The target was a bacterial cysteine-rich CPCC domain-containing protein.

Target sequence: MRKDWFEWYVNELGKAKKWVKFRARYLCPCCFMPTLDERASYDICPICFWEDDGQDSDDADVVRYGPNSDYSLTEARINFNKLFTMYRKTEANIDLLALLRKRETGRRTLYEALQNAIESNSDDDWSIAMDIEVRYRELDFDS

Starting nanobody, numbered sequentially along the chain: EVQLVESGGGLVQAGGSLRLSCVASGILTDDLIMAWYRQPPGNERDWVATIYKGKAIYADSVKGRFTVSRDNAKNTLYLQMNSLEPEDTATYYCWDLFRDIWGQGTLVTVSS

Structure prediction before any mutation:
Amino acid sequence: MRKDWFEWYVNELGKAKKWVKFRARYLCPCCFMPTLDERASYDICPICFWEDDGQDSDDADVVRYGPNSDYSLTEARINFNKLFTMYRKTEANIDLLALLRKRETGRRTLYEALQNAIESNSDDDWSIAMDIEVRYRELDFDS
Amino acid sequence: EVQLVESGGGLVQAGGSLRLSCVASGILTDDLIMAWYRQPPGNERDWVATIYKGKAIYADSVKGRFTVSRDNAKNTLYLQMNSLEPEDTATYYCWDLFRDIWGQGTLVTVSS
């Protein structure tokens, strides 16, 4: 189910930019979770930190030098699979990655709640995921 | 300052059961998002389960075998682990999302 969801997104929706909603949310093109209110509106995904400039699978290799600096979406996806964030592991990023590791548990908890809600497609599981998101965002306001 | 203390770990044969406890020094309420994580030897911490308002969600690897519960009167979070497998061997931690605090962990070893 989850593997099929990601393959479906990468091969179909992201290439065609035929963006659909899950429970009134668009999918983040980096981590594929329903975390975005709109596409191409520069919303920042709270899980992987990709700032959505409208890039997707059809132009994933392009580095735009916009809000995502010198990252392509292709690299961001690879980094997320390895490090649970869009950011690469470099000496310049050591402090950033250490900070993100302190907050990683909250991001993983939200990620798993969203995955569970996608798999079950139940209102209760979605409500749990949304409550976790609200609580996680409250934590981030003070940092 | 709130502290979390895990207990109940030990050595168990494959197929066996253990119940872990996480006692908080502060008040637990259903409004708190609490989770269990585990760290297998030599590996990163993995998510096990989350509980919020009496509802729990579980990692695929433990669904049907593990159950999270909360007893607010005792300030205690529980993890009931049934049908244990050697790959469940890990140090188990409880975690409070809002306070971003961890317990010290309790070691579970499942022998084949």

All structures and binding outcomes described here were predicted by computer, and none was measured.

Introduced into the starting binder, Ile33 to Trp in CDR1 and Asp100 to Tyr in CDR3 gave a lower predicted affinity. Ile33 had rested against the target's Ile132 and Arg135, whereas Asp100 had no steady partner. The variant could not be placed reliably on the target. The bulky indole may have crowded the site, but the two changes were not separated.

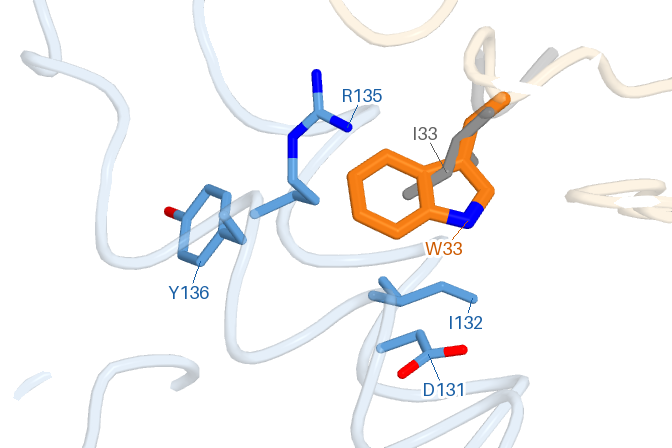
Ile33 to Trp near the target's Ile132 and Arg135, with the old side chain gray, the new one orange and target residues blue. In every panel, a dashed line is a polar contact in that particular model; only those that persist from model to model count as bonds in the text.

Ile57 to Phe in CDR2 and Leu97 to Asp in CDR3, compared with the starting design, were predicted to enhance affinity greatly. Ile57 had lain against the target's Ala113 and Asn116. In a shifted pose, the phenyl ring spanned the target's Thr109, Glu112, Ala113, Ile128 and Ile132, a largely nonpolar patch suited to a broad, flat side chain. Asp97 replaced packing against the target's Arg135 with a salt bridge, and framework Glu44 gained another with the target's Arg101. This variant became the template, carrying both changes forward.

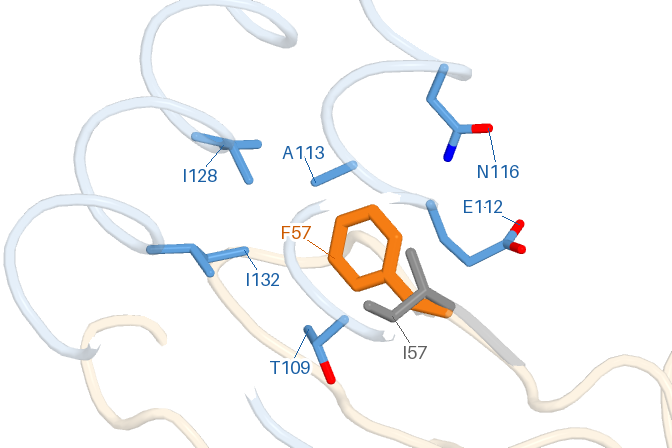
Ile57 to Phe among the target's Thr109, Glu112, Ala113, Ile128 and Ile132, with the old binder laid onto the new pose.

Ala56 to Phe and Tyr58 to Trp, applied to CDR2, yielded a looser binder in the model. Before and after, position 56 only grazed the target's Asn116, and position 58 its Glu112. The larger rings found no additional surface, and the contacts did not explain the loss.

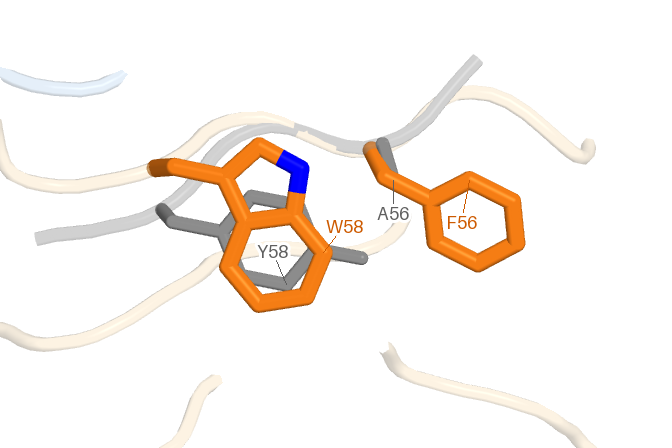
Ala56 to Phe and Tyr58 to Trp, with no target residue near enough to be drawn.

On its own, Phe57 to Asp severely compromised the predicted affinity. The ring's packing across the target's helices gave way to a complex with no dependable arrangement. A short carboxylate would cover little of that patch and would be costly to strip of water beside the target's Ile128, Ile132 and acidic Glu112.

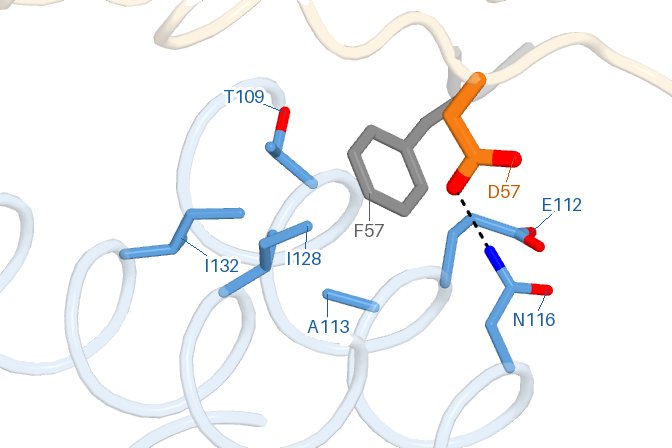
Phe57 to Asp beside the target's Thr109, Glu112, Ala113, Ile128 and Ile132.

Phe57 to Leu, together with Phe98 to Asp in CDR3, was predicted to reduce affinity sharply relative to the template. No convincing binding mode emerged. Phe98 had made no lasting contact, so suspicion fell on position 57, where leucine kept the nonpolar character but lacked the breadth of the ring.

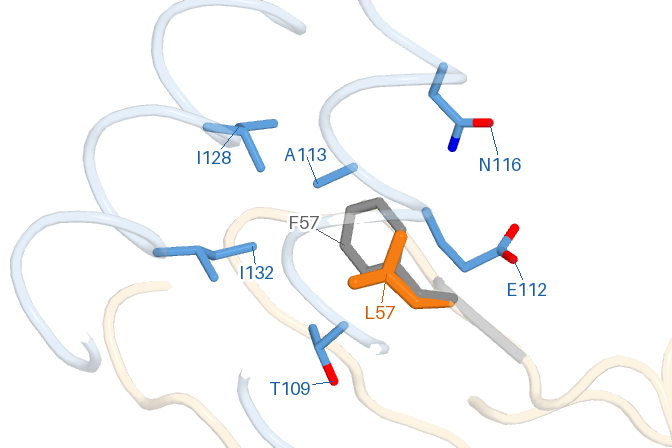
Phe57 to Leu near the target's Ala113, Ile128 and Ile132, with the variant laid onto the earlier pose.

Applied to the template, Ile33 to Glu and Phe57 to His yielded what was expected to be a much looser binder. Its position on the target was uncertain. In the template, Ile33 only brushed the target's Arg135 and Tyr136, while Phe57 was extensively packed. The smaller, more polar imidazole was probably a poor substitute among the target's isoleucines, although the new charge at position 33 could also have contributed.

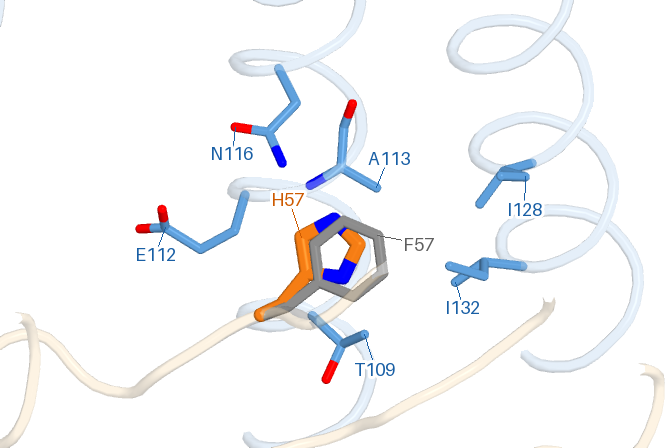
Phe57 to His near the target's Thr109, Ile128 and Ile132, with the variant laid onto the earlier pose.

With Asp31 to Gln in CDR1 and Tyr52 to Pro in CDR2, the computed affinity fell steeply. Asp31 had no regular partner, but Tyr52 had lain across the target's Ile128, Asp131 and Ile132 and hydrogen-bonded to that aspartate. The model found no trustworthy placement for the variant. Proline removed both ring and hydroxyl, and may also have distorted the loop.

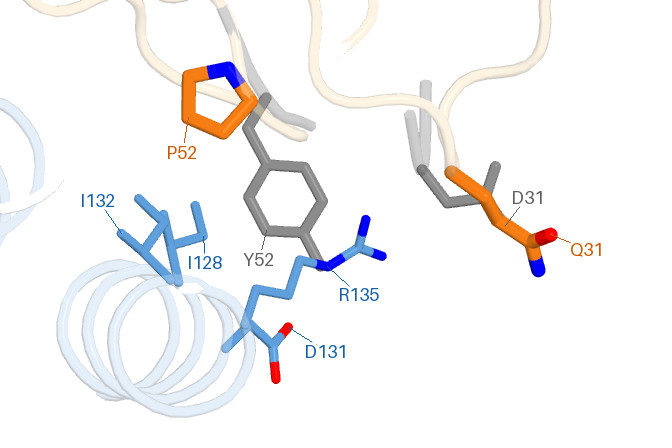
Tyr52 to Pro and Asp31 to Gln, laid onto the earlier pose, with the target's Ile128, Asp131, Ile132 and Arg135.

Phe57 to Ile and Asp97 to Phe, compared with the template, were predicted to weaken binding greatly. The pose shifted, and Ile57 reached only the target's Ala113, Asn116 and Ile128. Phe97 packed widely, including against the target's Ile132, Tyr136 and Leu139, but could not keep the salt bridge to its Arg135. The bridge from binder Glu44 to target Arg101 also disappeared. New nonpolar contact at position 97 evidently did not compensate for these losses.

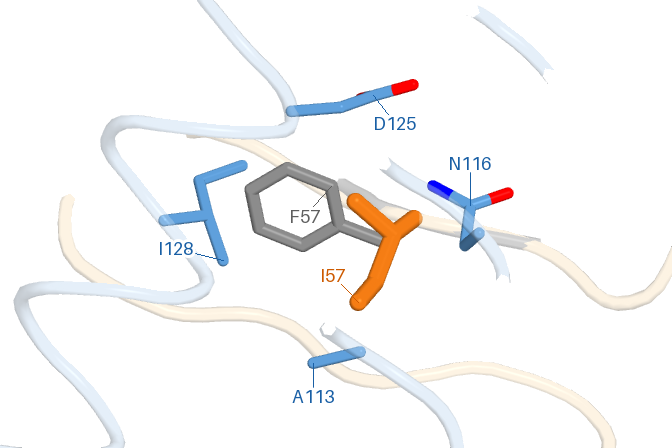
Phe57 to Ile beside the target's Ala113, Asn116 and Ile128, with the old binder laid onto the new pose.

Asp31 to Tyr and Tyr52 to Phe yielded a binder modelled as looser than the template. Position 31 remained without a steady contact. Phe52 preserved the packing on the target's Ile128, Asp131 and Ile132, but had no hydroxyl to donate a hydrogen bond to Asp131. The backbone of binder Asp97 gained a bond to the target's Arg135. The result suggested a role for the tyrosine hydroxyl, without excluding a cost at position 31.

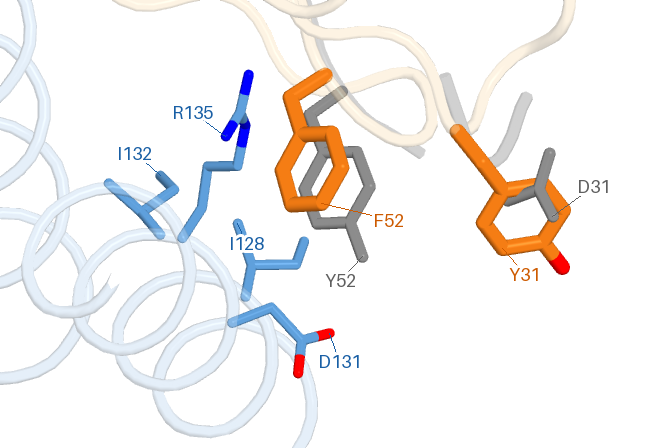
Tyr52 to Phe and Asp31 to Tyr, with the target's Ile128, Asp131, Ile132 and Arg135.

Introduced together, Leu32 to Thr in CDR1 and Phe98 to Asp improved the predicted affinity. Neither residue at position 32 engaged the target consistently. Asp98, unlike the phenylalanine, formed a salt bridge with the target's Arg135, taking over from binder Asp97. Binder Trp95 also gained a hydrogen bond to the target's Thr105. Position 98 may have presented the carboxylate more favorably, though Thr32 could have helped indirectly. The earlier loss with Asp98 now looked more attributable to the accompanying Leu57. This variant became the template.

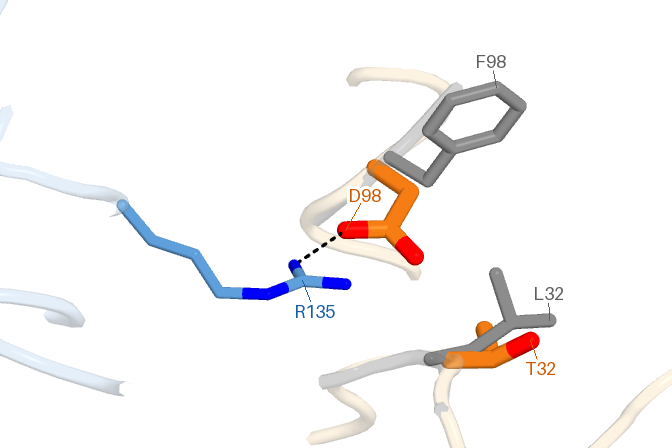
Phe98 to Asp and Leu32 to Thr, with the target's Arg135 and the old binder laid onto the new pose.

Tyr52 to Asp and Phe57 to Arg were predicted to reduce affinity drastically. In the new template, Tyr52 packed against the target's Asp131, Ile132 and Arg135 and hydrogen-bonded to the arginine, while Phe57 covered the adjoining patch. With both rings replaced, no well-defined complex was obtained. Opposite charges lay nearby on the target, but pairing with them apparently could not replace the aromatic cover over its Ile132.

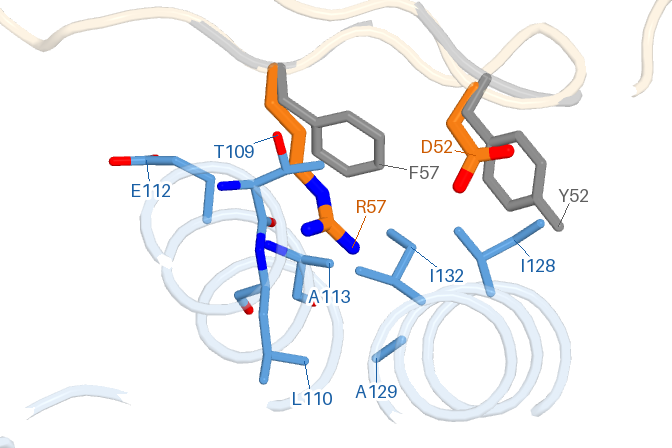
Phe57 to Arg and Tyr52 to Asp, laid onto the earlier pose, with the target's Thr109, Glu112, Ile128 and Ile132.

Ile33 to Tyr, applied alone, yielded a far looser binder by prediction. Ile33 had by now settled against the target's Arg135 and Tyr136, and the tyrosine retained only the arginine contact. Binder Lys63 also came near the like-charged Arg2 of the target. Taken with the earlier tryptophan variant, this suggested that position 33 suited a compact aliphatic group better than a large ring.

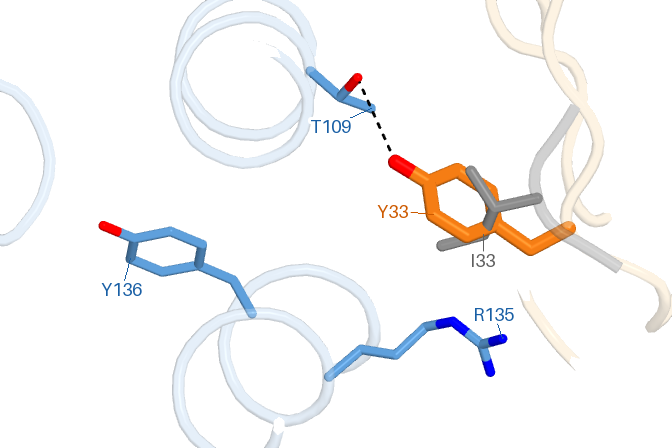
Ile33 to Tyr near the target's Thr109, Arg135 and Tyr136.

Combining Ile33 to Gly with Thr50 to Leu in CDR2 badly compromised the computed affinity. The binding geometry was left unresolved. Glycine removed the side chain that met the target's Arg135 and Tyr136. Thr50 had both packed against and hydrogen-bonded to the target's Thr109, and leucine added bulk there while removing the hydroxyl. Either change could have been responsible.

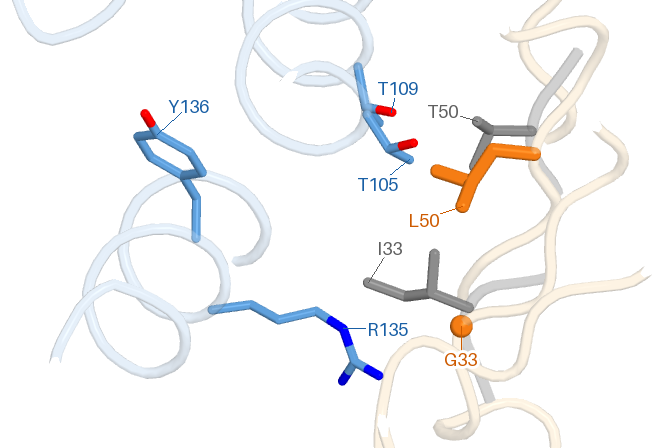
Thr50 to Leu and Ile33 to Gly, with the target's Thr105, Thr109, Arg135 and Tyr136.

Asp98 to Thr, compared with the template, was predicted to lower affinity substantially. Threonine still reached the target's Arg135, but through a neutral hydrogen bond in place of the salt bridge. As this was the only change, it gave good grounds to infer that the negative charge mattered, and that polarity alone was insufficient.

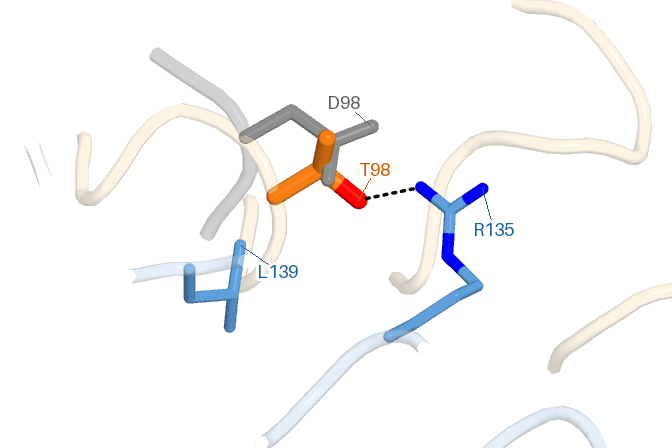
Asp98 to Thr beside the target's Arg135 and Leu139.

Trp95 to His in CDR3 yielded a binder predicted to be about equivalent to the template. The indole had packed on and hydrogen-bonded to the target's Thr105, whereas histidine touched its Phe141. Framework Tyr37 and Trp47 took up packing on that threonine, although Tyr37 lost its bond to the threonine's backbone. Binder Asp46 gained a salt bridge with the target's Arg101. These exchanges seemed to balance, and the template kept Trp95.

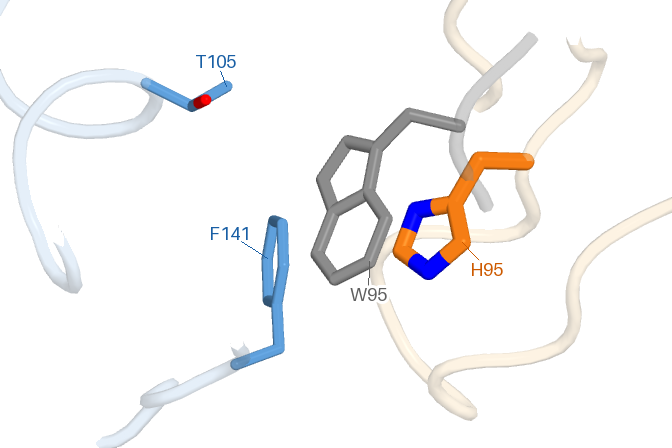
Trp95 to His with the target's Thr105 and Phe141.

Introduced into the template, Asp31 to Glu and Asp97 to Glu gave a much lower modelled affinity. Asp31 had formed a backbone hydrogen bond with the target's Arg135, which Glu31 scarcely reached. Asp97 had packed against the target's Thr105 and Tyr136 and hydrogen-bonded to the tyrosine, while Glu97 held no stable contact. Binder Trp95 also lost its hydrogen bond to the target's Thr105. Both charges were conserved, so the extra methylene groups probably spoiled the fit.

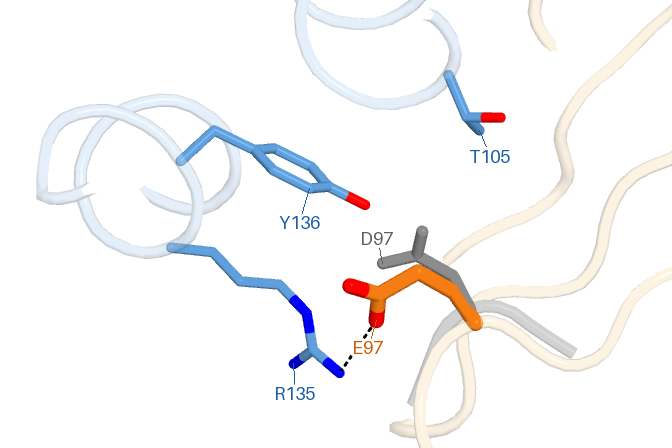
Asp97 to Glu near the target's Thr105, Arg135 and Tyr136.

Lys55 to Arg in CDR2 was predicted to enhance affinity over the template. Both residues formed a salt bridge with the target's Asp125 and packed on its Ile128, so the contacts alone did not explain the gain. The flat guanidinium may have paired with the carboxylate more effectively. Binder Lys63 again approached the target's Arg2, so that proximity was evidently tolerable. The variant became the template.

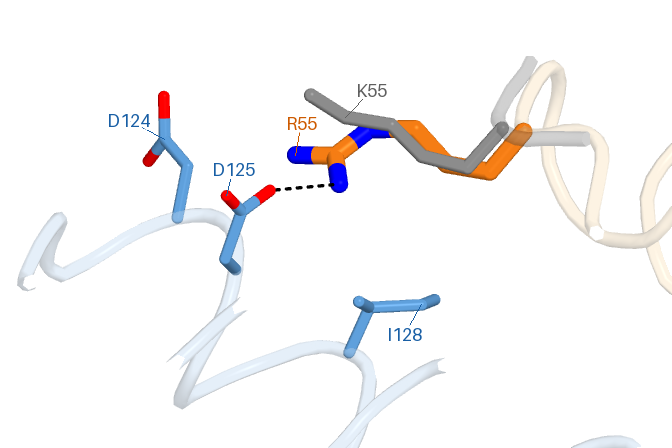
Lys55 to Arg beside the target's Asp124, Asp125 and Ile128.

Applied to this template, Ile33 to Leu and Tyr52 to Asp yielded a binder computed to be looser. Leu33 kept contact with the target's Tyr136 but exchanged its Arg135 for its Thr105. Asp52 formed a salt bridge with the target's Arg135, giving up the tyrosine's broad packing and its hydrogen bond to target Asp131. Binder Arg55 switched from the target's Asp125 to Asp131, and binder Asp100 paired with the target's Lys102. The added ion pairs apparently did not repay the lost packing, and neither change was kept.

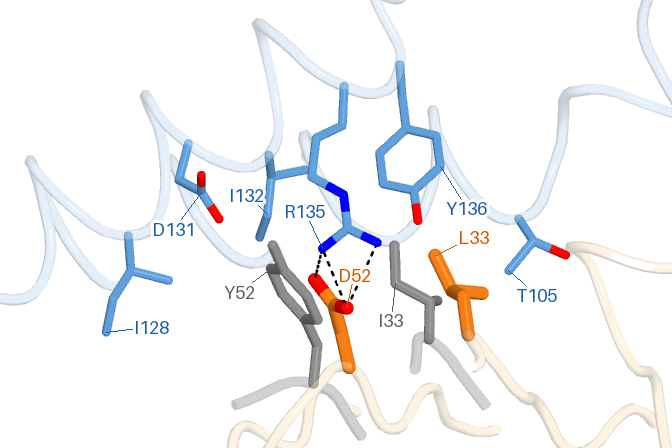
Tyr52 to Asp and Ile33 to Leu, with the target's Thr105, Asp131, Ile132, Arg135 and Tyr136.

The best design overall carried Leu32 to Thr, Lys55 to Arg, Ile57 to Phe, Leu97 to Asp and Phe98 to Asp. Its interface was modelled with confidence, and its predicted affinity was far above that of the starting nanobody.

Final sequence: EVQLVESGGGLVQAGGSLRLSCVASGILTDDTIMAWYRQPPGNERDWVATIYKGRAFYADSVKGRFTVSRDNAKNTLYLQMNSLEPEDTATYYCWDDDRDIWGQGTLVTVSS

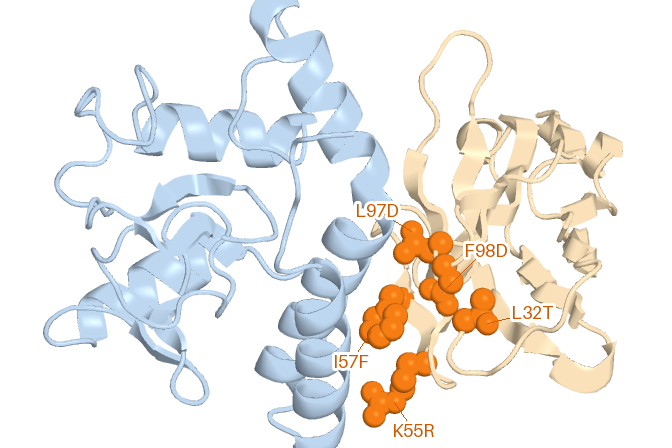
The final complex, with the target pale blue, the binder pale orange and side chains that differ from the start as orange spheres.

Against this target, the predictions favored two aromatic residues in CDR2 of the binder. Phe57 covered the target's helical surface from Thr109 and Ala113 to Ile128 and Ile132, and Tyr52 extended that cover while offering a hydroxyl to the target's Asp131. Around them, the preferred charges complemented the target's own, with Arg55 facing its Asp125 and Asp98 its Arg135. The target's Tyr136 was best met by a compact Ile33 and a short Asp97. Binder Tyr37 and Thr50 supplied hydrogen bonds to the target's Thr105 and Thr109, and position 95 accepted either tryptophan or histidine.

The predictions disfavored a large ring at binder position 33 and loss of the charge at 98. Variants with aliphatic, polar or charged replacements for Phe57 also fared poorly, as did those that replaced Tyr52, lengthened the aspartates at 31 and 97, or enlarged the peripheral residues 56 and 58, although most of these changes were tried only in pairs.